# Substitutions in a minibinder against a Deinococcus CbrC family protein

The target is a CbrC family protein from Deinococcus, or possibly one domain of it.

Target sequence: MTDPLPDFRYYADPYGDRTIIEEDITCRVCGAQRAWKYDGVLYAADELDAICPWCVANGHAAEKFDGCFQDVMFPEAASEESVLWVLMRTPSVASWNPFEWPEHCGECCRYIGDLRNHRHPGYIESASVQTDLFEISRKTGLTRDEVLSWADTGSIYLRLFQCVQCGTYRVILDLD

Starting minibinder: MSELFKMVVEPIAKVLGLDEEEVEEALEELEENDPELYDEIMSRAEKYGQLPASMVFKFKGYLKRKK

Every structure and outcome here was computed, and none rests on a binding measurement.

## Binder helices 3 and 4

The first trial changed binder Tyr48 to Ser, and the predicted grip on the target loosened. From helix 3, the tyrosine had rested against target Pro98 and hydrogen-bonded to target Asn97. The variant could not be placed reliably on the target. Serine keeps a hydroxyl, but probably lacks the reach and the flat surface that let tyrosine cover a proline.

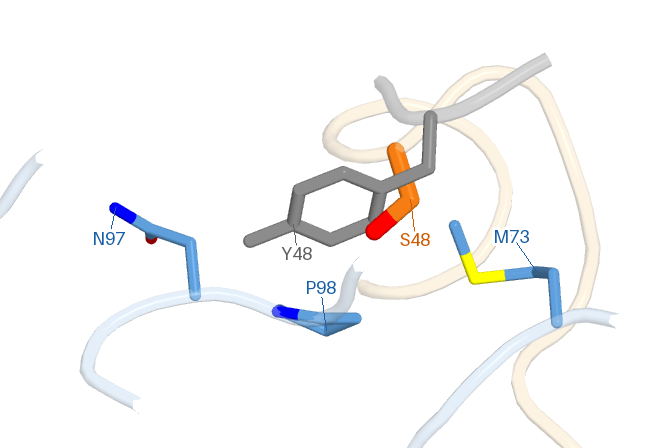
Binder Tyr48 to Ser near target Met73, Asn97 and Pro98, with the old side chain gray, the new one orange and target residues blue. These views use one predicted model apiece and draw its polar contacts as dashes; some don't hold up in repeat predictions, and the text doesn't count them.

With Ala53 to Phe, the binder seemed in the model to bind less strongly than the parent, here still the starting design. Ala53, at the start of helix 4, made a main-chain hydrogen bond with target Val72 and set its methyl against target Leu87. No dependable complex emerged with phenylalanine. Where backbones come this close, there is probably little room for a ring.

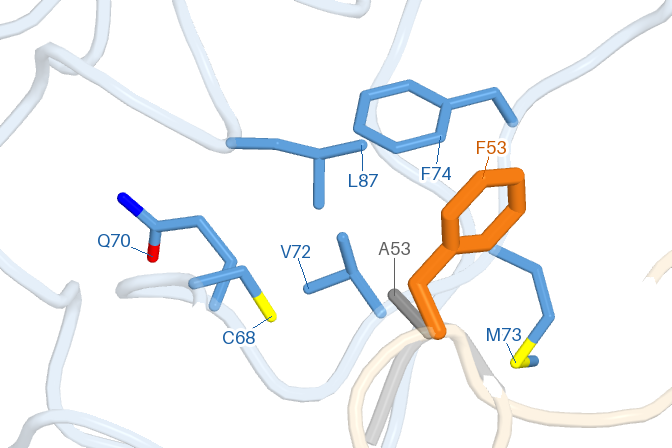
Binder Ala53 to Phe, with target Val72, Leu87 and neighbors.

## Helix 1 and the target's helical surface

Val15 to Ile, together with Lys47 to Arg, gave a better predicted binder than the parent, and both were carried forward. Val15 had made no consistent contact, whereas Ile15 lay against target Leu87. Position 47, in helix 3, stayed clear of the target with either side chain. The added hydrophobic contact is the likelier explanation, but the trial did not separate the substitutions.

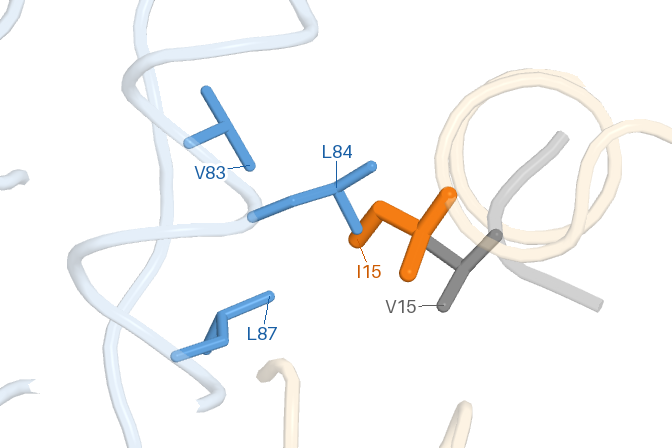
Binder Val15 to Ile beside target Val83, Leu84 and Leu87.

On changing Ile15 to Glu, the computed grip loosened sharply. The isoleucine had met target Leu87, and with glutamate the binder's placement became uncertain. Burying a carboxylate against leucine would strip it of water without supplying a polar partner, a plausible reason for the drop.

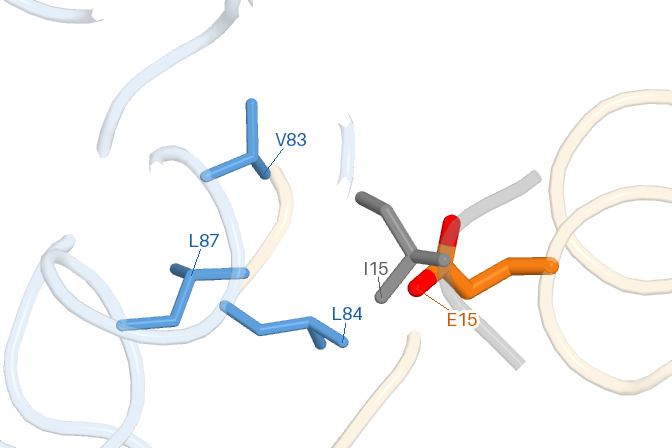
Binder Ile15 to Glu beside target Val83, Leu84 and Leu87.

## The turn between helices 3 and 4

The Ala53 to Pro variant appeared, by prediction, to bind far less strongly than the parent, and had no well-defined position on the target. Proline is compact, but it has no amide hydrogen and its ring constrains the main chain. Either feature could disrupt the backbone pairing that alanine made with target Val72.

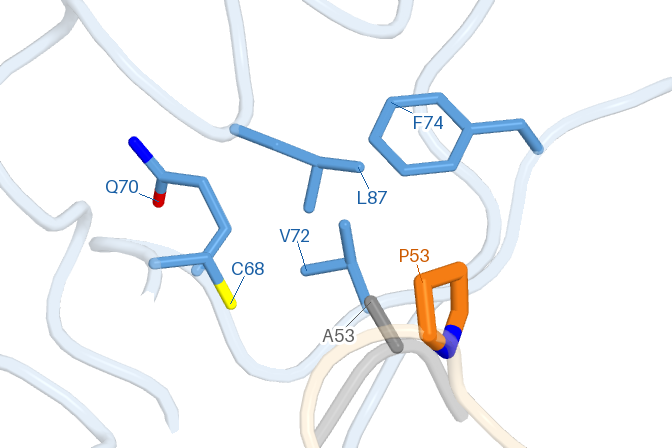
Binder Ala53 to Pro, with target Val72, Leu87 and neighbors.

Combining Tyr48 to Gln with Gln50 to Tyr made a much worse predicted binder. In the parent, Tyr48 covered target Met73 and Pro98 and hydrogen-bonded to target Asn97, while Gln50 touched target Met73 and hydrogen-bonded to target Glu100. The swap left no trustworthy complex. Having a ring and an amide in the vicinity was apparently not enough, though neither substitution can be blamed individually.

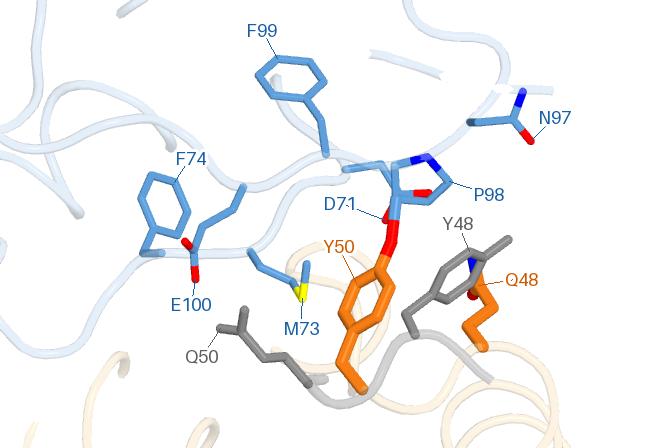
Binder Tyr48 to Gln and Gln50 to Tyr, with target Met73, Asn97, Pro98, Glu100 and neighbors.

When Tyr48 to Asp was paired with Ala53 to Leu, the modelled grip slackened greatly, and the binder could not be positioned with confidence. Aspartate removed the ring that had covered target Met73 and Pro98, and brought negative charge toward an already acidic target. Leucine added bulk beside the backbone bond to target Val72. Either could have done the damage.

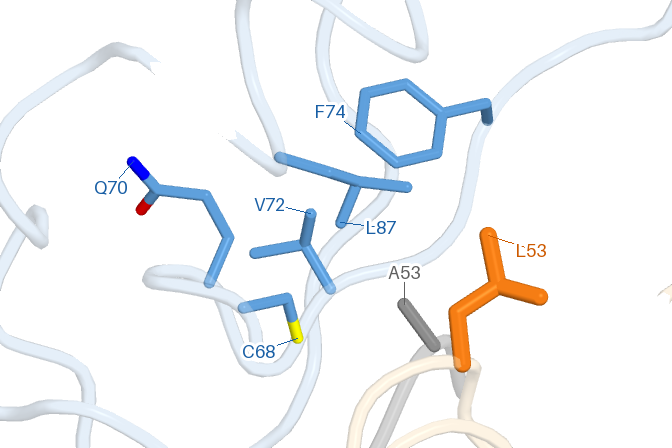
Binder Ala53 to Leu, one of the paired substitutions, with target Val72, Leu87 and neighbors.

Leu51 to Tyr also seemed to weaken predicted binding greatly. This loop leucine had only grazed target Val72 and Met73, so its contacts do not explain why the variant found no reliable placement. It may help shape the binder's own turn.

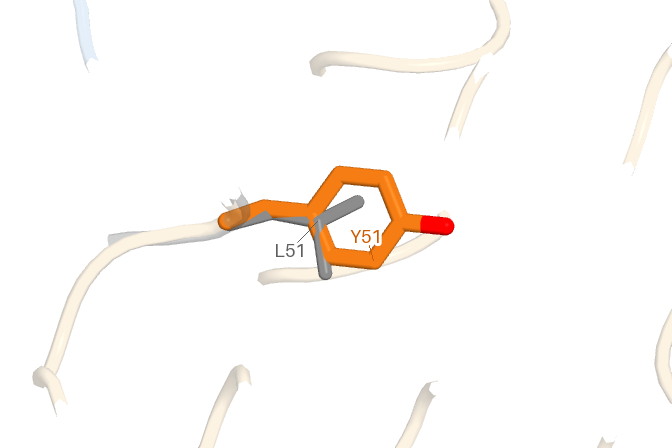
Binder Leu51 to Tyr, with no target residue near enough to be drawn.

Pro52 to Tyr produced a far poorer predicted binder than the parent, again without a dependable complex. The proline had nestled against target Met73 and Pro98. I suspect that its compact ring both suited this nonpolar spot and stiffened the approach to helix 4, which a large, mobile tyrosine would not do.

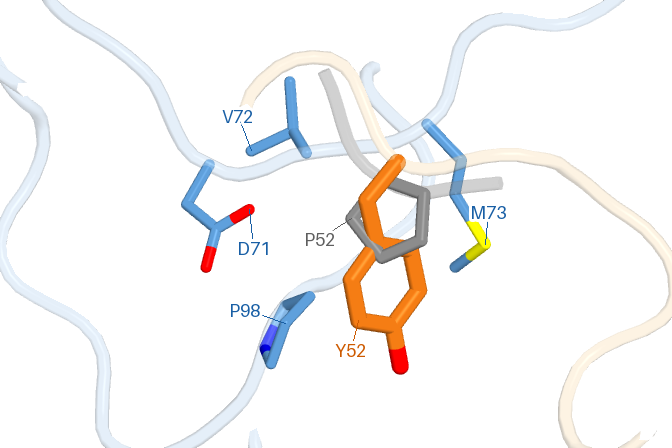
Binder Pro52 to Tyr among target Asp71, Val72, Met73 and Pro98.

## Helix 4 along the target's Asp66 to Asp71 loop

With Gly61 to Val, the predicted grip tightened greatly, and this variant became the parent. Glycine had made no lasting contact, and valine merely brushed target Asp66. Elsewhere, binder Lys14 gained a hydrogen bond to the backbone of target Glu76, and binder Gln50 exchanged its bond to target Glu100 for one to the backbone of target Phe74. So slight a local contact hardly explains the size of the gain. Replacing a flexible glycine may have steadied helix 4 and reseated the binder.

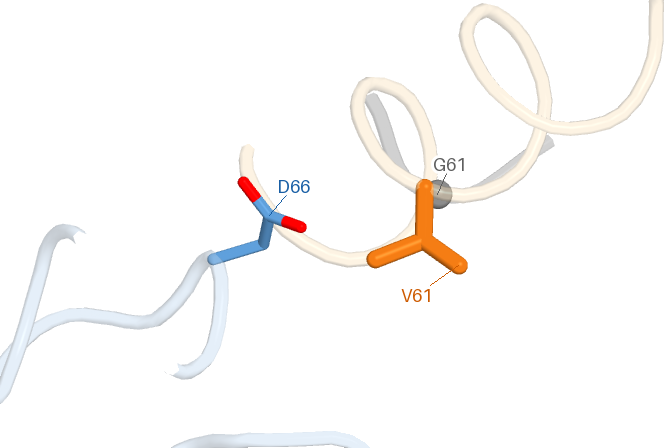
Binder Gly61 to Val beside target Asp66.

The Lys64 to Asn variant appeared in the calculation to bind less strongly than the parent. Lysine had lain against target Asp66 and formed a salt bridge with it, whereas asparagine offered only a neutral hydrogen bond. Binder Lys14 and Gln50 also lost their new bonds to the target backbone, although Lys14 now touched target Glu80 and Gln50 returned to target Glu100. The long, positive side chain probably matters here, both for charge pairing and for positioning.

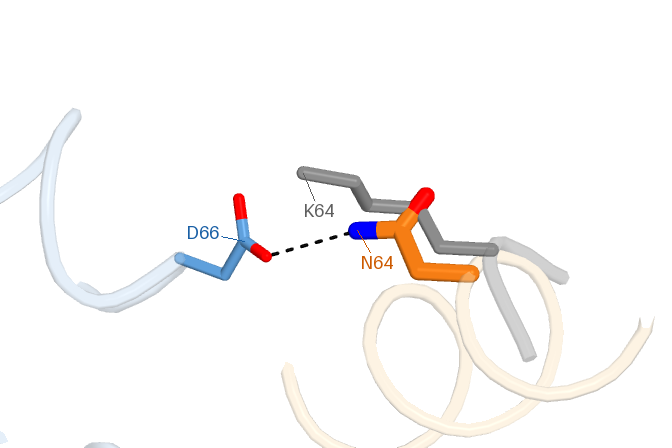
Binder Lys64 to Asn beside target Asp66.

Ser54 to Pro made a better predicted binder and was carried forward. Serine had touched target Tyr43 and Asp71, with hydrogen bonds to Asp71 that included a backbone one. Proline gave these bonds up, but kept both neighbors and extended the contact to target Cys68 and Gln70. Binder Lys14 settled against target Glu80, while binder Tyr48 lost its bond to target Asn97. Proline is often comfortable in the first turn of a helix, and its broader contact and rigidity seem to have outweighed the lost bonds.

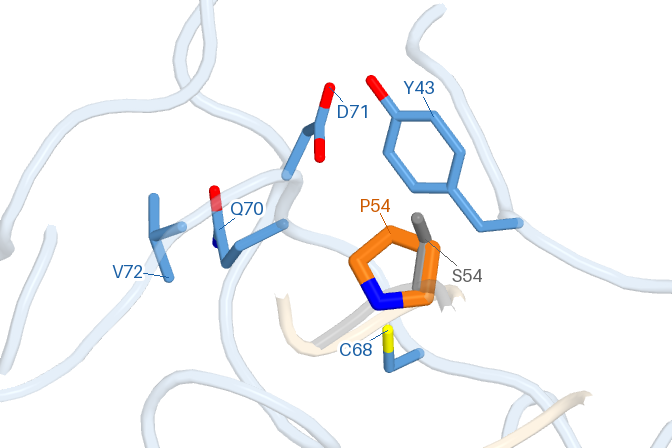
Binder Ser54 to Pro among target Tyr43, Cys68, Gln70, Asp71 and Val72.

Ala53 to Leu, now tried alone, loosened the computed grip drastically. Alanine had still been paired with the backbone of target Val72 and touching target Leu87, but the variant had no reliable placement. In this parent leucine was sufficient for the loss, which points to crowding, as phenylalanine had.

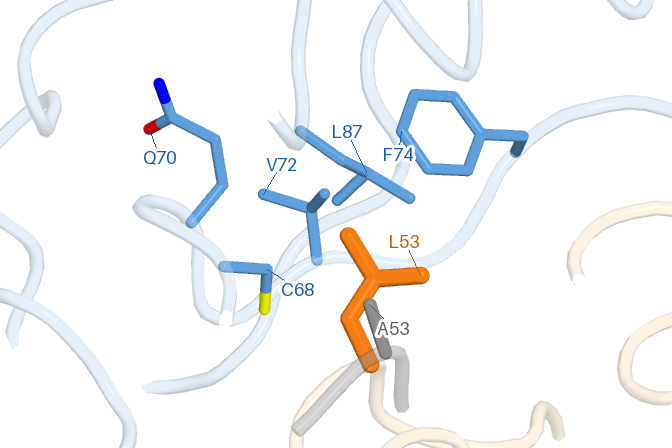
Binder Ala53 to Leu, with the variant laid onto the earlier design's pose near target Val72, Leu87 and neighbors.

## The flanks and center of the interface

Lys14 to Ala with Ile15 to Val seemed to lower predicted binding relative to the parent. Lys14 had hydrogen-bonded to the backbone of target Glu76 and Ala78 and lain along target Glu80, which alanine only skimmed. Val15 kept the contact with target Leu87, so valine could reach it in this setting. The lost lysine bonds are the more visible cause, though the substitutions were not tested apart.

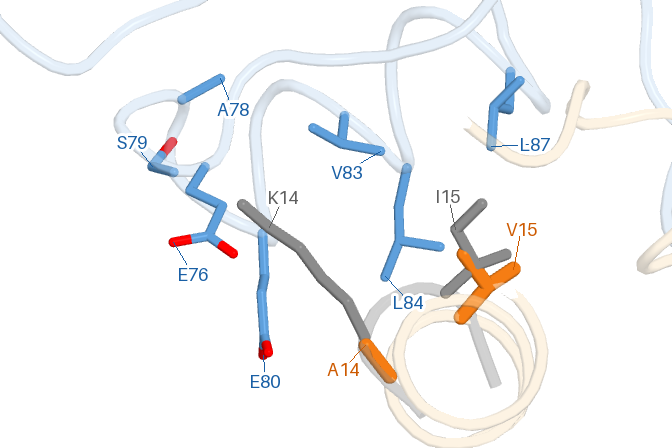
Binder Lys14 to Ala and Ile15 to Val, with target Glu76, Ala78, Glu80, Leu87 and neighbors.

The Lys60 to Asn variant was about as good a predicted binder as the parent, which was retained. The lysine's salt bridge to target Asp66 disappeared and asparagine found no regular partner, but binder Val61 moved closer against Asp66. That contact may have compensated, or the bridge may have added little while binder Lys64 engaged the same carboxylate.

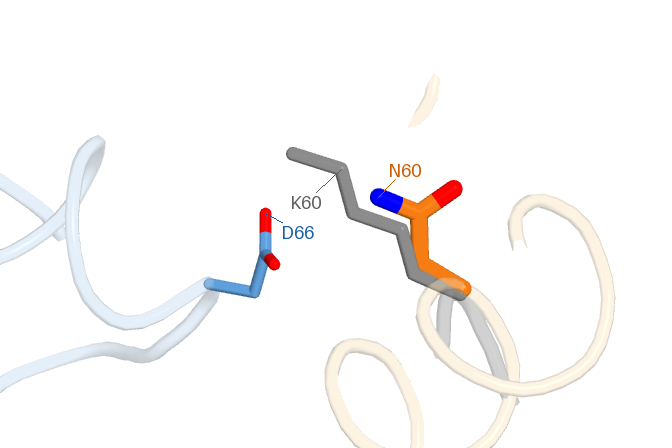
Binder Lys60 to Asn beside target Asp66.

With Ile15 to Leu and Pro52 to Leu together, the modelled grip loosened severely. Leu15 left target Leu87 and only brushed target Leu84, and binder Lys14 lost its bonds to the backbone of target Glu76 and Ala78. Leu52 kept proline's contacts with target Met73 and Pro98 and added target Asp71 and Val72, while binder Arg44 formed a salt bridge with target Asp71. These additions apparently could not offset a displaced helix 1 or a more flexible turn, but the trial does not say which substitution was responsible.

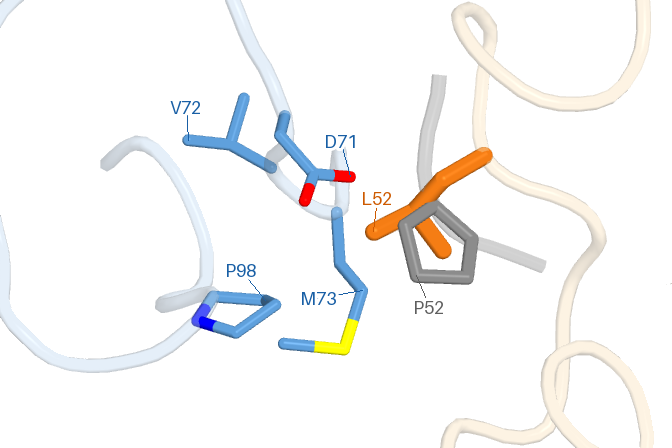
Binder Pro52 to Leu, one of the paired substitutions, among target Asp71, Val72, Met73 and Pro98.

Ala53 to Asp seemed, as modelled, to bind far less strongly than the parent, and gave no credible complex. It replaced the methyl beside target Leu87 with a larger, charged group, next to the backbone bond to target Val72. Both crowding and the cost of burying charge could account for this.

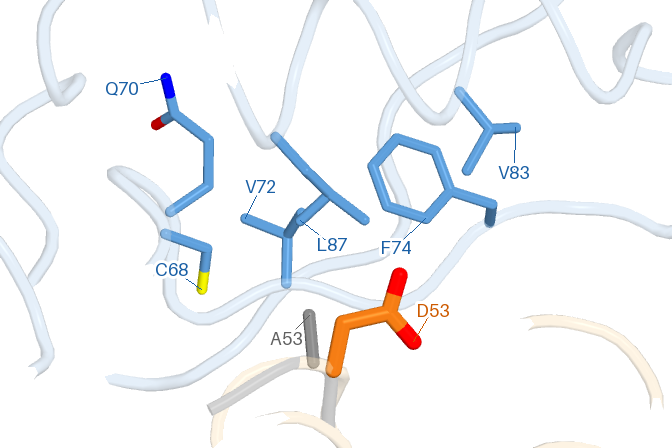
Binder Ala53 to Asp, with target Val72, Leu87 and neighbors.

## What the target wants from a binder

The best design overall carried Val15 to Ile, Lys47 to Arg, Ser54 to Pro and Gly61 to Val. It was predicted to bind far better than the starting design, with a confidently modelled interface.

Final minibinder: MSELFKMVVEPIAKILGLDEEEVEEALEELEENDPELYDEIMSRAERYGQLPAPMVFKFKVYLKRKK

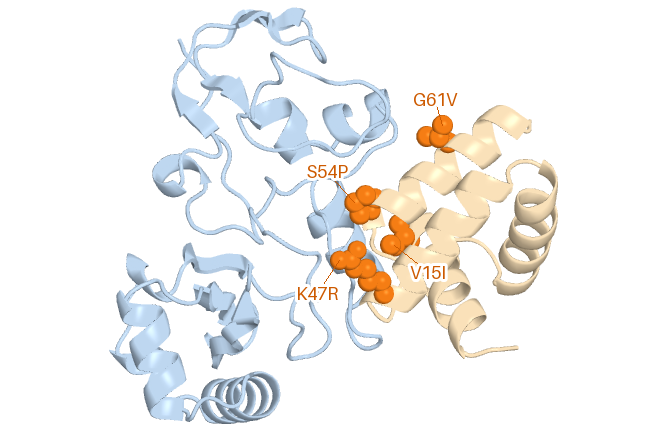
The whole final complex, with the target pale blue, the binder pale orange and side chains that differ from the start as orange spheres.

At the center, the predictions favored a compact Pro52, Ala53, Pro54 stretch in the binder. Pro52 met target Met73 and Pro98, Ala53 paired with the backbone of target Val72 and touched Leu87, and Pro54 fitted against target Tyr43, Cys68, Gln70 and Asp71. Position 53 appeared to need a small side chain and an ordinary backbone, since Phe, Leu, Pro and Asp all fared worse.

Around this center, they favored an aromatic Tyr48 over target Met73 and Pro98, a hydrophobic residue such as Ile15 against target Leu87, and valine over glycine at binder position 61. Binder Gln50 bonded to the backbone of target Phe74. Binder Phe57 lay against target Asp66, Gly67, Cys68 and Met88, although it was never varied.

On the flanks, they favored long, positive side chains: Lys64 at target Asp66 and, less certainly, Lys14 near target Glu76, Ala78 and Glu80. Lys60 looked dispensable. The changes they argued against were added bulk at binder positions 51 to 53, acidic groups facing target Leu87, and removal of the Tyr48 ring.